# Antibody Fv designs against an HNH domain-containing protein

Target, an HNH domain-containing protein from an unclassified Geomicrobium: MSTCELCGRHPVKCTTHHLLPKVEGGTFGETANLCIPCHKQIHALYTNQEIAARLTTIRALKEDAKLRSFIRWIRKQSPNTIPRTKKSNERRKKER

Starting Fv, with VH and VL each numbered sequentially: VH: EVKLLESGPGLVAPSESLSITCTISGFSISKHNVSWIRQPPGKGLEWLGVIFKNGETKFNSLFKSRLSITRDNSKSQVFLEMDSLQTDDTAMYYCAKIGSNSELDYWGQGTSVTVSS VL: EIVMTQSPKFMSTSIGDRVNITCKATQNVKKVVTWYQQKPGQSPQALIFLATRHLTGVPARFTGSGSGTDFTLTINNVKSEDLADYFCLQAFGKEMTFGSGTKLEIK

Predicted structure:
Amino acid sequence: MSTCELCGRHPVKCTTHHLLPKVEGGTFGETANLCIPCHKQIHALYTNQEIAARLTTIRALKEDAKLRSFIRWIRKQSPNTIPRTKKSNERRKKER
Amino acid sequence: EVKLLESGPGLVAPSESLSITCTISGFSISKHNVSWIRQPPGKGLEWLGVIFKNGETKFNSLFKSRLSITRDNSKSQVFLEMDSLQTDDTAMYYCAKIGSNSELDYWGQGTSVTVSS
Amino acid sequence: EIVMTQSPKFMSTSIGDRVNITCKATQNVKKVVTWYQQKPGQSPQALIFLATRHLTGVPARFTGSGSGTDFTLTINNVKSEDLADYFCLQAFGKEMTFGSGTKLEIK
Repeated sequence: MSTCELCGRHPVKCTTHHLLPKVEGGTFGETANLCIPCHKQIHALYTNQEIAARLTTIRALKEDAKLRSFIRWIRKQSPNTIPRTKKSNERRKKER
Repeated sequence: EVKLLESGPGLVAPSESLSITCTISGFSISKHNVSWIRQPPGKGLEWLGVIFKNGETKFNSLFKSRLSITRDNSKSQVFLEMDSLQTDDTAMYYCAKIGSNSELDYWGQGTSVTVSS
Repeated sequence: EIVMTQSPKFMSTSIGDRVNITCKATQNVKKVVTWYQQKPGQSPQALIFLATRHLTGVPARFTGSGSGTDFTLTINNVKSEDLADYFCLQAFGKEMTFGSGTKLEIK
């Protein structure tokens, strides 16, 4: 149990997120501990290529409009809340 | 302010071991990855290895059998050990912080190691 | 092992010139290439990361380009303080590897 580096909720179960995704070359790069909802939301909204292009820091993730809205919402939820995660329409189109 | 400072023996006899300490301030080695690099005189840079924030290590496969990287989080220090030194191990040795994009973003000033009898 | 073939090894240029330094990778490294400048007697300093992005404080006259296997560092309007060795680094593979370096001299 720790603090989520994206939403700030504490105490929560966190997983490791490579800020530059490993498939995009982030093996040596920095990681962040993110709660399960925050980690899932990033990948629901963005492909690994999109993350590599502009979302490779915690600051960039916090400043992203879609993630900022999610962060405001998740901060109000109980630490054990794991909301259902859906890929965005834009992400679904890019994956075809 | 991020600072890395290498400290080593200066002179090492052939076949002996090298030990270099990287003393760090301005970031936590429990939260960031640290790499070792060397530069033989008048030559290019050689990546030696990395210690990740979780304590795992990776090494350049050319040096892997001779290298060890460890750390002491409470002292904010990272250690490089190299065995069986020969004269071609003479180099400037650097530690460096790894940033979010796998770049070596902050470097120490380096410490010179000469392998000679 | 991913080899980074850097050229030229040596370049002599004049103030105001445009200089291109290239690195070619033996395998696709996507954009995970960093360019370093090492001035005489100093440690290397990062200039460009992820092939094209500037570190804080890096002059706009330095630009990076390329992806995959071919990468270029361009120095426009060369100044006397650009006298240095330049290195590329790939960090896409399982091991980091540097290019052999380019020594830039100013006439």

All structures and binding changes below were predicted by computation, not measured.

Design 1. The predicted effect of VH F52→M / VL M96→Y was weaker binding than the reference (the best design so far, here the starting Fv). Both positions lay against target F28 before and after. However, framework residue VH W47 lost contact with that ring while VH K58 gained it, and VH N33 and VH K53 lost hydrogen bonds to the target backbone. The mutations probably reshaped the pocket around F28 for the worse.

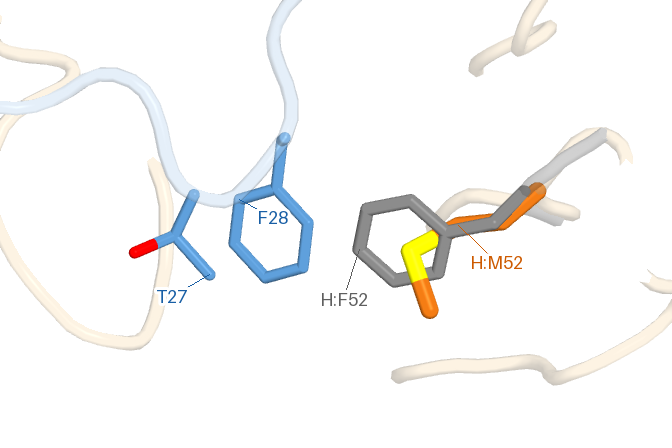
VH F52→M beside target T27 and F28, with the old side chain gray, the new one orange and target residues blue. Dashes in these pictures mark polar contacts in a single prediction; the text goes by what most predictions agree on, which may be fewer bonds.

Design 2. VH G99→S / VH S100→I was predicted to be unfavorable. In CDR-H3, VH G99 had made a backbone hydrogen bond with target E30, and VH S100 had also bonded to that glutamate. The new serine only grazed the target, and the isoleucine rested against target L19, L20 and T56. The added hydrophobic contact apparently did not make up for the looser hold on E30.

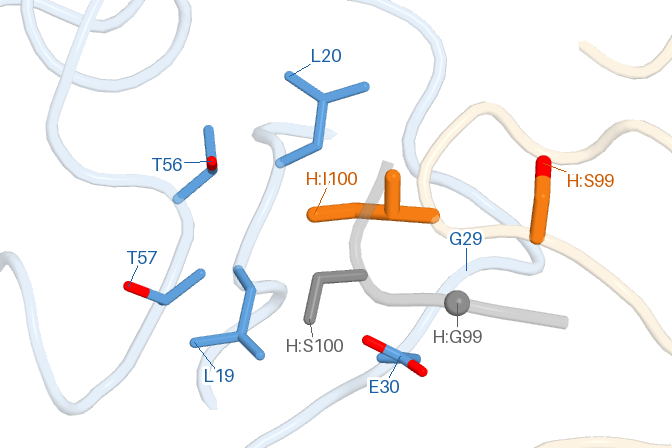
VH G99→S / VH S100→I with target L19, L20, G29, E30, T56 and T57.

Design 3. The mutation was VH N101→F, and the predicted outcome was an improvement. The asparagine's hydrogen bond to target T56 gave way to nonpolar contact with the same residue. VH H32 and VH K97 let go of target E30, but VH S100 gained a backbone bond to it and VH S102 settled against target F28. The ring may have seated CDR-H3 more snugly. This design became the reference.

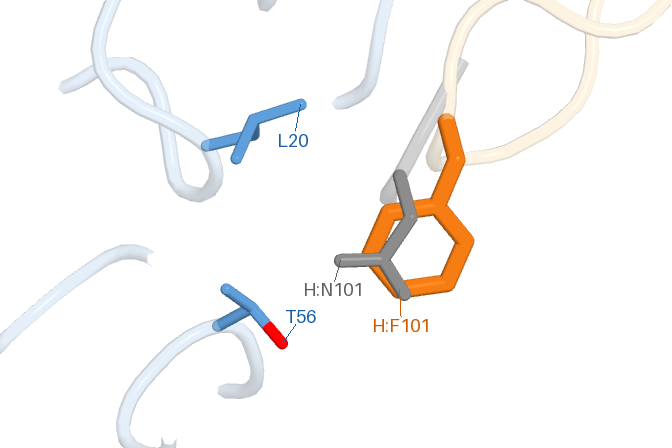
VH N101→F near target L20 and T56.

Design 4. VH K53→R / VL F92→Y, placed in the reference, shifted predicted binding unfavorably. In CDR-H2, the arginine kept the lysine's bond to the backbone of target T31, lost the other hydrogen bond to that residue and formed a salt bridge with target E5. In CDR-L3, the tyrosine kept contact with target G25 but not E24, and VL K30 lost its salt bridge to E24. Losses around E24 may have outweighed the new charge pair.

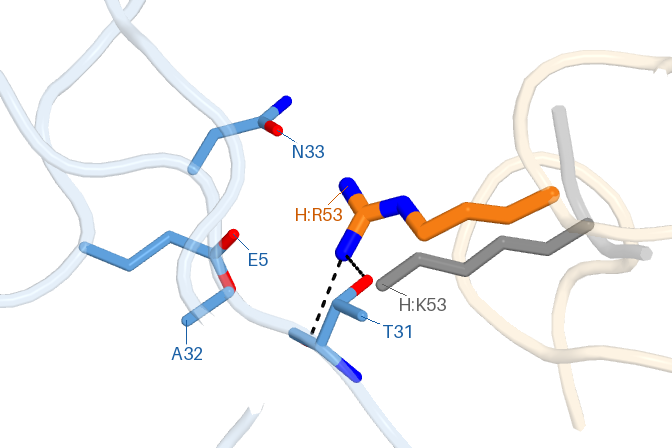
VH K53→R with target E5, T31, A32 and N33.

Design 5. The Fv with VL K30→L / VL G93→S underperformed the reference by a wide predicted margin. Leucine in CDR-L1 touched target V23 but could not replace the lysine's salt bridge to target E24. VL position 93 remained at the fringe of target F28. The binding pose shifted, and VH S100 lost its hydrogen bonds to target E30. Removing the charge was a plausible cause, though the added serine could also have contributed.

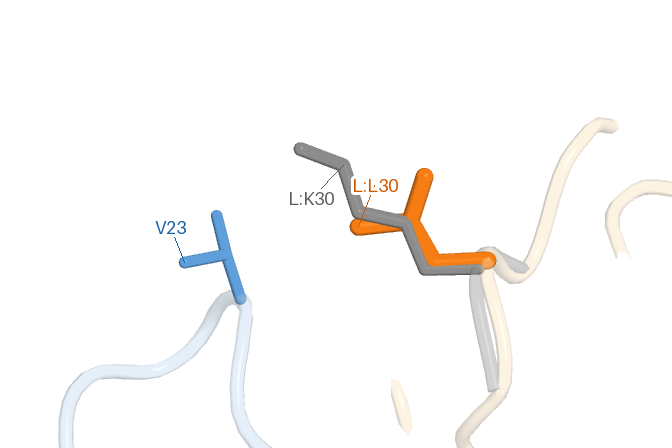
VL K30→L near target V23, with the old binder superimposed on the new pose.

Design 6. The computed effect of VH F52→Q / VL F92→Y was weaker binding. The polar glutamine gave up the phenylalanine's contact with target F28 and only brushed target G29. The Fv moved, taking VL Y92 from target E24 and G25 to K22, V23 and T27, while VH K53 left target T31 for E30. Losing an aromatic wall of the F28 pocket may have loosened the original arrangement.

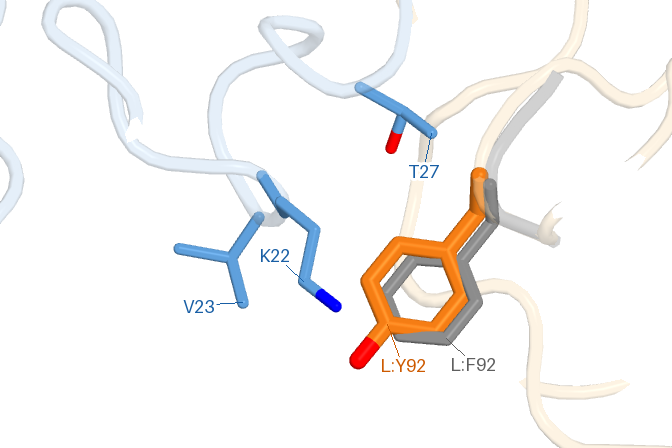
VL F92→Y with target K22, V23 and T27, the old binder overlaid on the new pose.

Design 7. VH S100→I had essentially no predicted effect. The serine's hydrogen bonds to target E30 were replaced by nonpolar contact with target L19 and E30, and VH K97 recovered its salt bridge to E30, perhaps in compensation. This pointed to VH G99→S as the likelier problem in design 2, although that design had a different residue at VH position 101.

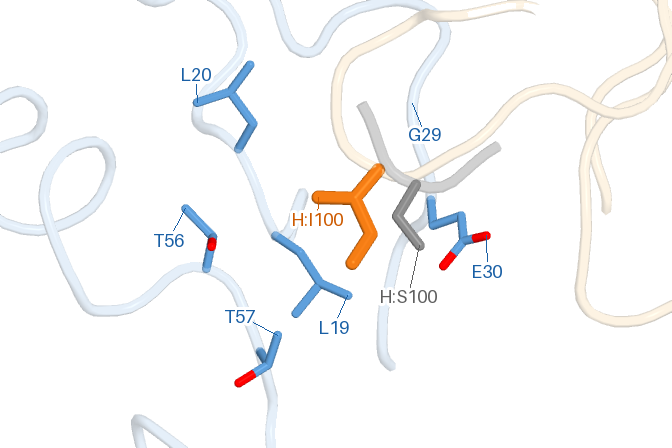
VH S100→I among target L19, L20, G29, E30, T56 and T57.

Design 8. The mutations were VH F52→S / VL M96→E, and the predicted outcome was a steep decline. Both original side chains had lined the pocket for target F28. The mutant could not be placed reliably on the target, so its contacts were unknown. A small polar residue and a carboxylate would be expected to make poor surroundings for a phenyl ring.

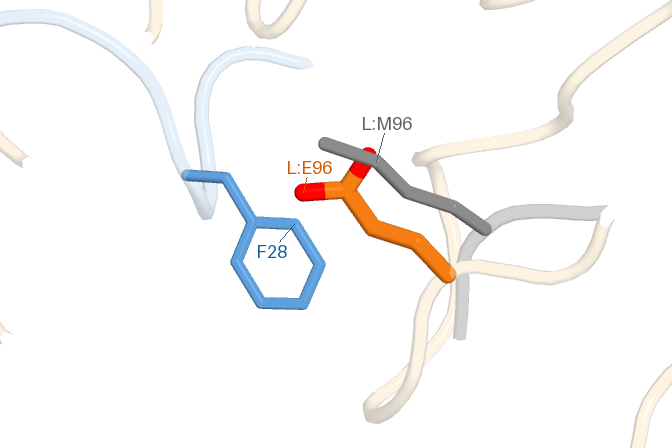
VL M96→E and target F28.

Design 9. VH G99→N / VH F101→Y shifted predicted binding sharply downward. The glycine had only skimmed the target in the reference, whereas the asparagine made a backbone bond with target E30. The tyrosine kept the ring contact with target T56 and added a hydrogen bond. VH S100 lost its backbone bond to E30 and VH S102 left target F28, but other polar contacts returned, so the contacts did not explain so large a drop.

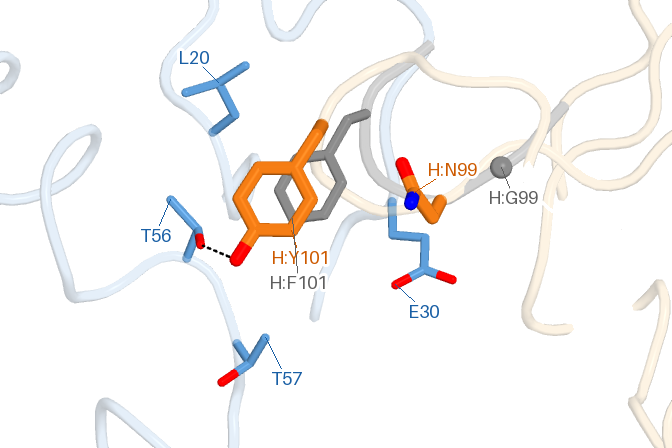
VH G99→N / VH F101→Y with target L20, E30, T56 and T57.

Design 10. The Fv with VL K94→E roughly matched the reference in predicted binding. Lysine and glutamate alike made only glancing contact with target F28. This CDR-L3 side chain probably lay too far out for a charge reversal to matter.

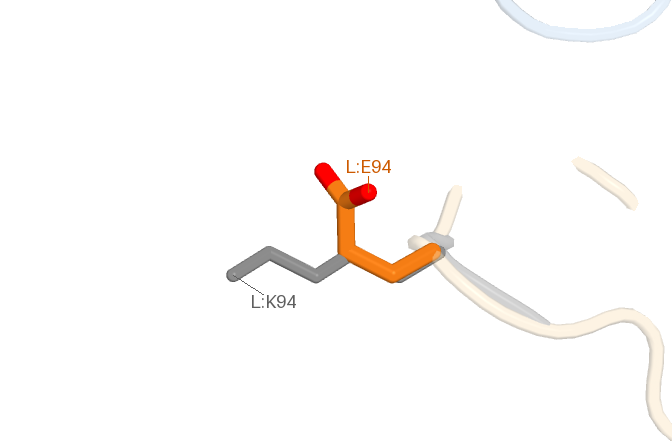
VL K94→E, with no target residue near enough to be drawn.

Design 11. With VH S100→K / VL F92→Y, predicted binding was neither stronger nor weaker. The lysine left target E30, which the serine had bonded, and lay against target T56. The pose shifted much as in design 6, with VL Y92 meeting target K22, V23 and T27 and VH K53 pairing with E30. The new contacts seemed to balance the lost ones, so tyrosine at VL position 92 did not always bring a decline.

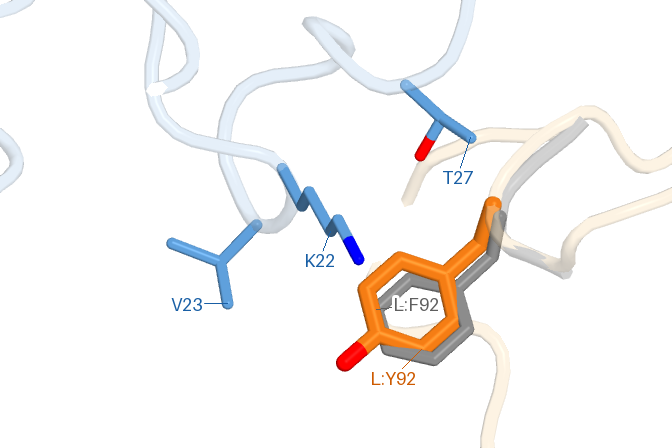
VL F92→Y beside target K22, V23 and T27, with the old binder superimposed on the new pose.

Design 12. VH F101→I was predicted to be unfavorable. The isoleucine kept contact with target T56 and also reached target L20. VH S100 lost a hydrogen bond to target E30, while VH H32 and VH K97 regained their hold on it. Hydrophobicity alone evidently did not reproduce the phenylalanine's benefit, which may have depended on its flat shape.

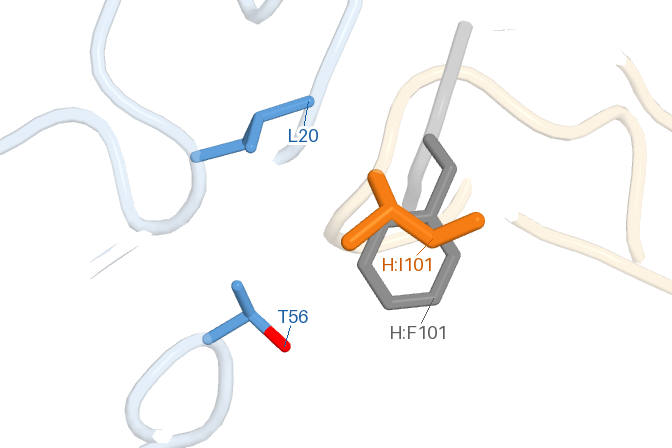
VH F101→I near target L20 and T56.

Design 13. The mutations were VH S102→Q / VL V32→R, and the predicted outcome was no real change. The serine had touched target F28 and bonded to the backbone of target G29, and the longer glutamine extended the bonding to the G25 and F28 backbone. The arginine, however, lost the valine's close fit against target G25, and VH F101 came away from target T56. Gains and losses appeared to cancel.

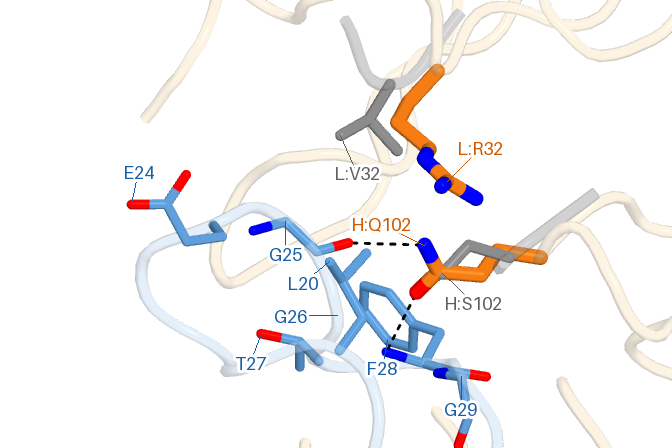
VH S102→Q / VL V32→R with target L20 and the stretch from E24 to G29.

Design 14. VH V50→L / VH S102→F, placed in the reference, greatly weakened predicted binding. Both original residues had touched target F28, and the serine had also bonded to the backbone of target G29. No dependable model of the complex emerged. Both replacements were bulkier and may have crowded the target loop, and phenylalanine also lacked the serine's hydrogen-bonding group.

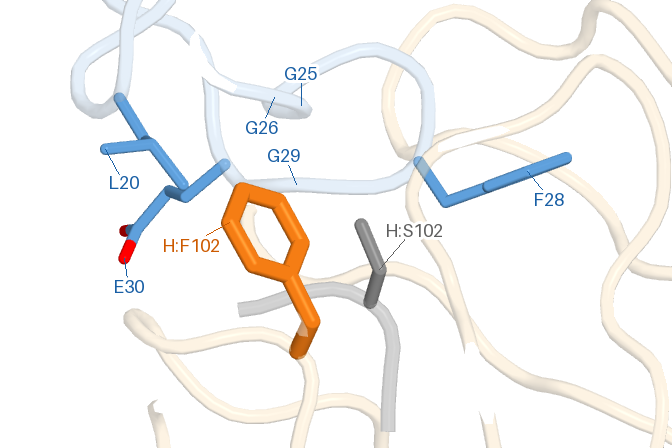
VH S102→F with target L20, G25, G26, F28, G29 and E30.

Design 15. The Fv with VH K53→R / VH F101→N was predicted to outbind the reference. The arginine held the backbone of target T31, as the lysine had, and added a salt bridge to target E5. The restored asparagine hydrogen-bonded to target T56, and VH H32 and VH K97 again engaged target E30. This design differed from the start only by VH K53→R, so arginine was the better residue in that background, probably through its reach to E5. It became the reference.

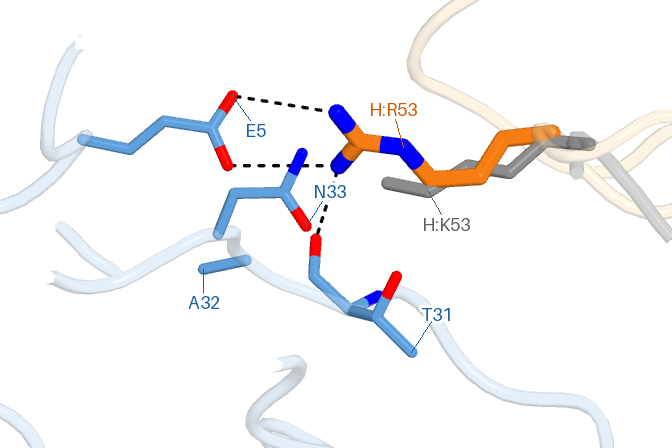
VH K53→R with target E5, T31, A32 and N33.

Design 16. The predicted effect of VH V34→I / VL M96→I was stronger binding. VH position 34, in CDR-H1, made no lasting target contact with either side chain. VL I96 lay against target F28 as the methionine had, and VH K58 joined the pocket, while VH S102 lost its bond to target G29. The more rigid, branched residue may have fitted F28 better, but an indirect effect of VH I34 was also possible. Both mutations were carried into the new reference.

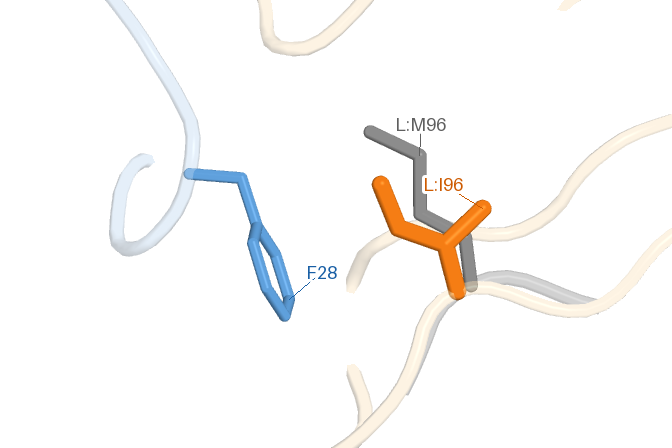
VL M96→I against target F28.

Design 17. VH K58→H had no appreciable predicted effect. Histidine lay against target F28 just as the lysine had, suggesting that this CDR-H2 position supplied contact surface and did not need a full positive charge. The lysine was retained.

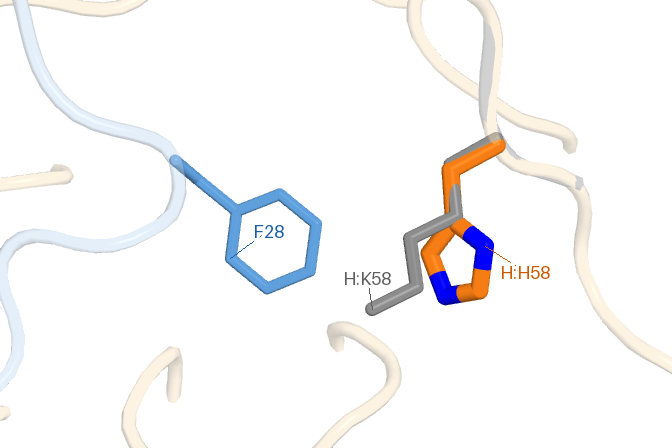
VH K58→H beside target F28.

The best Fv overall was design 16, carrying VH V34→I / VH K53→R / VL M96→I. Its interface was modelled with confidence, and its predicted binding was far better than that of the start.

Final Fv: VH: EVKLLESGPGLVAPSESLSITCTISGFSISKHNISWIRQPPGKGLEWLGVIFRNGETKFNSLFKSRLSITRDNSKSQVFLEMDSLQTDDTAMYYCAKIGSNSELDYWGQGTSVTVSS VL: EIVMTQSPKFMSTSIGDRVNITCKATQNVKKVVTWYQQKPGQSPQALIFLATRHLTGVPARFTGSGSGTDFTLTINNVKSEDLADYFCLQAFGKEITFGSGTKLEIK

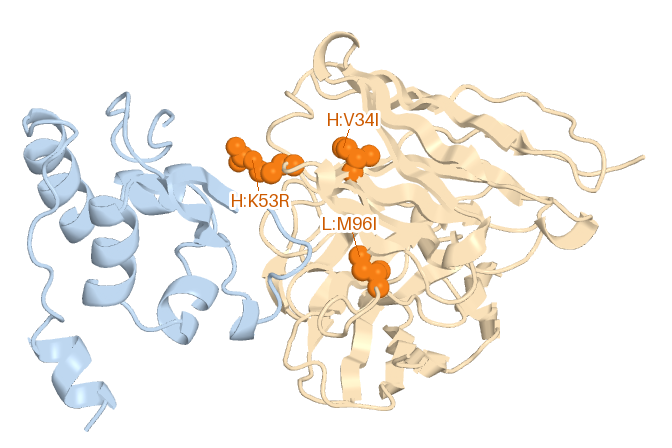
The whole final complex, with the target pale blue, the binder pale orange and side chains that differ from the start as orange spheres.

The predictions favored, above all, a close-fitting, largely hydrophobic pocket for target F28, built from VH W47, V50, F52, K58 and I98 and VL I96. Every design that replaced VH F52 fared worse, and those that made the pocket strongly polar or added bulk at VH positions 50 and 102 fell furthest among the pocket variants. All these were paired mutations, so individual blame remained uncertain.

Around the pocket, the predictions favored positive side chains facing the target's glutamates: VH R53 at E5, VH K97 at E30 and VL K30 at E24. VH H32, G99 and S100 also hydrogen-bonded to target E30, while VH D105 placed a like charge near it and was never varied. The exposed backbone of the target's G25 to G29 loop suited polar donors, such as VH N33 and serine or glutamine at VH position 102. VL V32 and F92 provided nonpolar cover for target G25, and VL R53 bonded to the backbone of target A52 and A53.

Opposite target T56, either asparagine or phenylalanine served at VH position 101, whereas isoleucine fell short of phenylalanine. VH positions 58 and 100 and VL position 94 tolerated some variation. On these predictions, the things to avoid were disrupting the F28 pocket, removing the charge at VL K30 and adding a side chain at VH G99.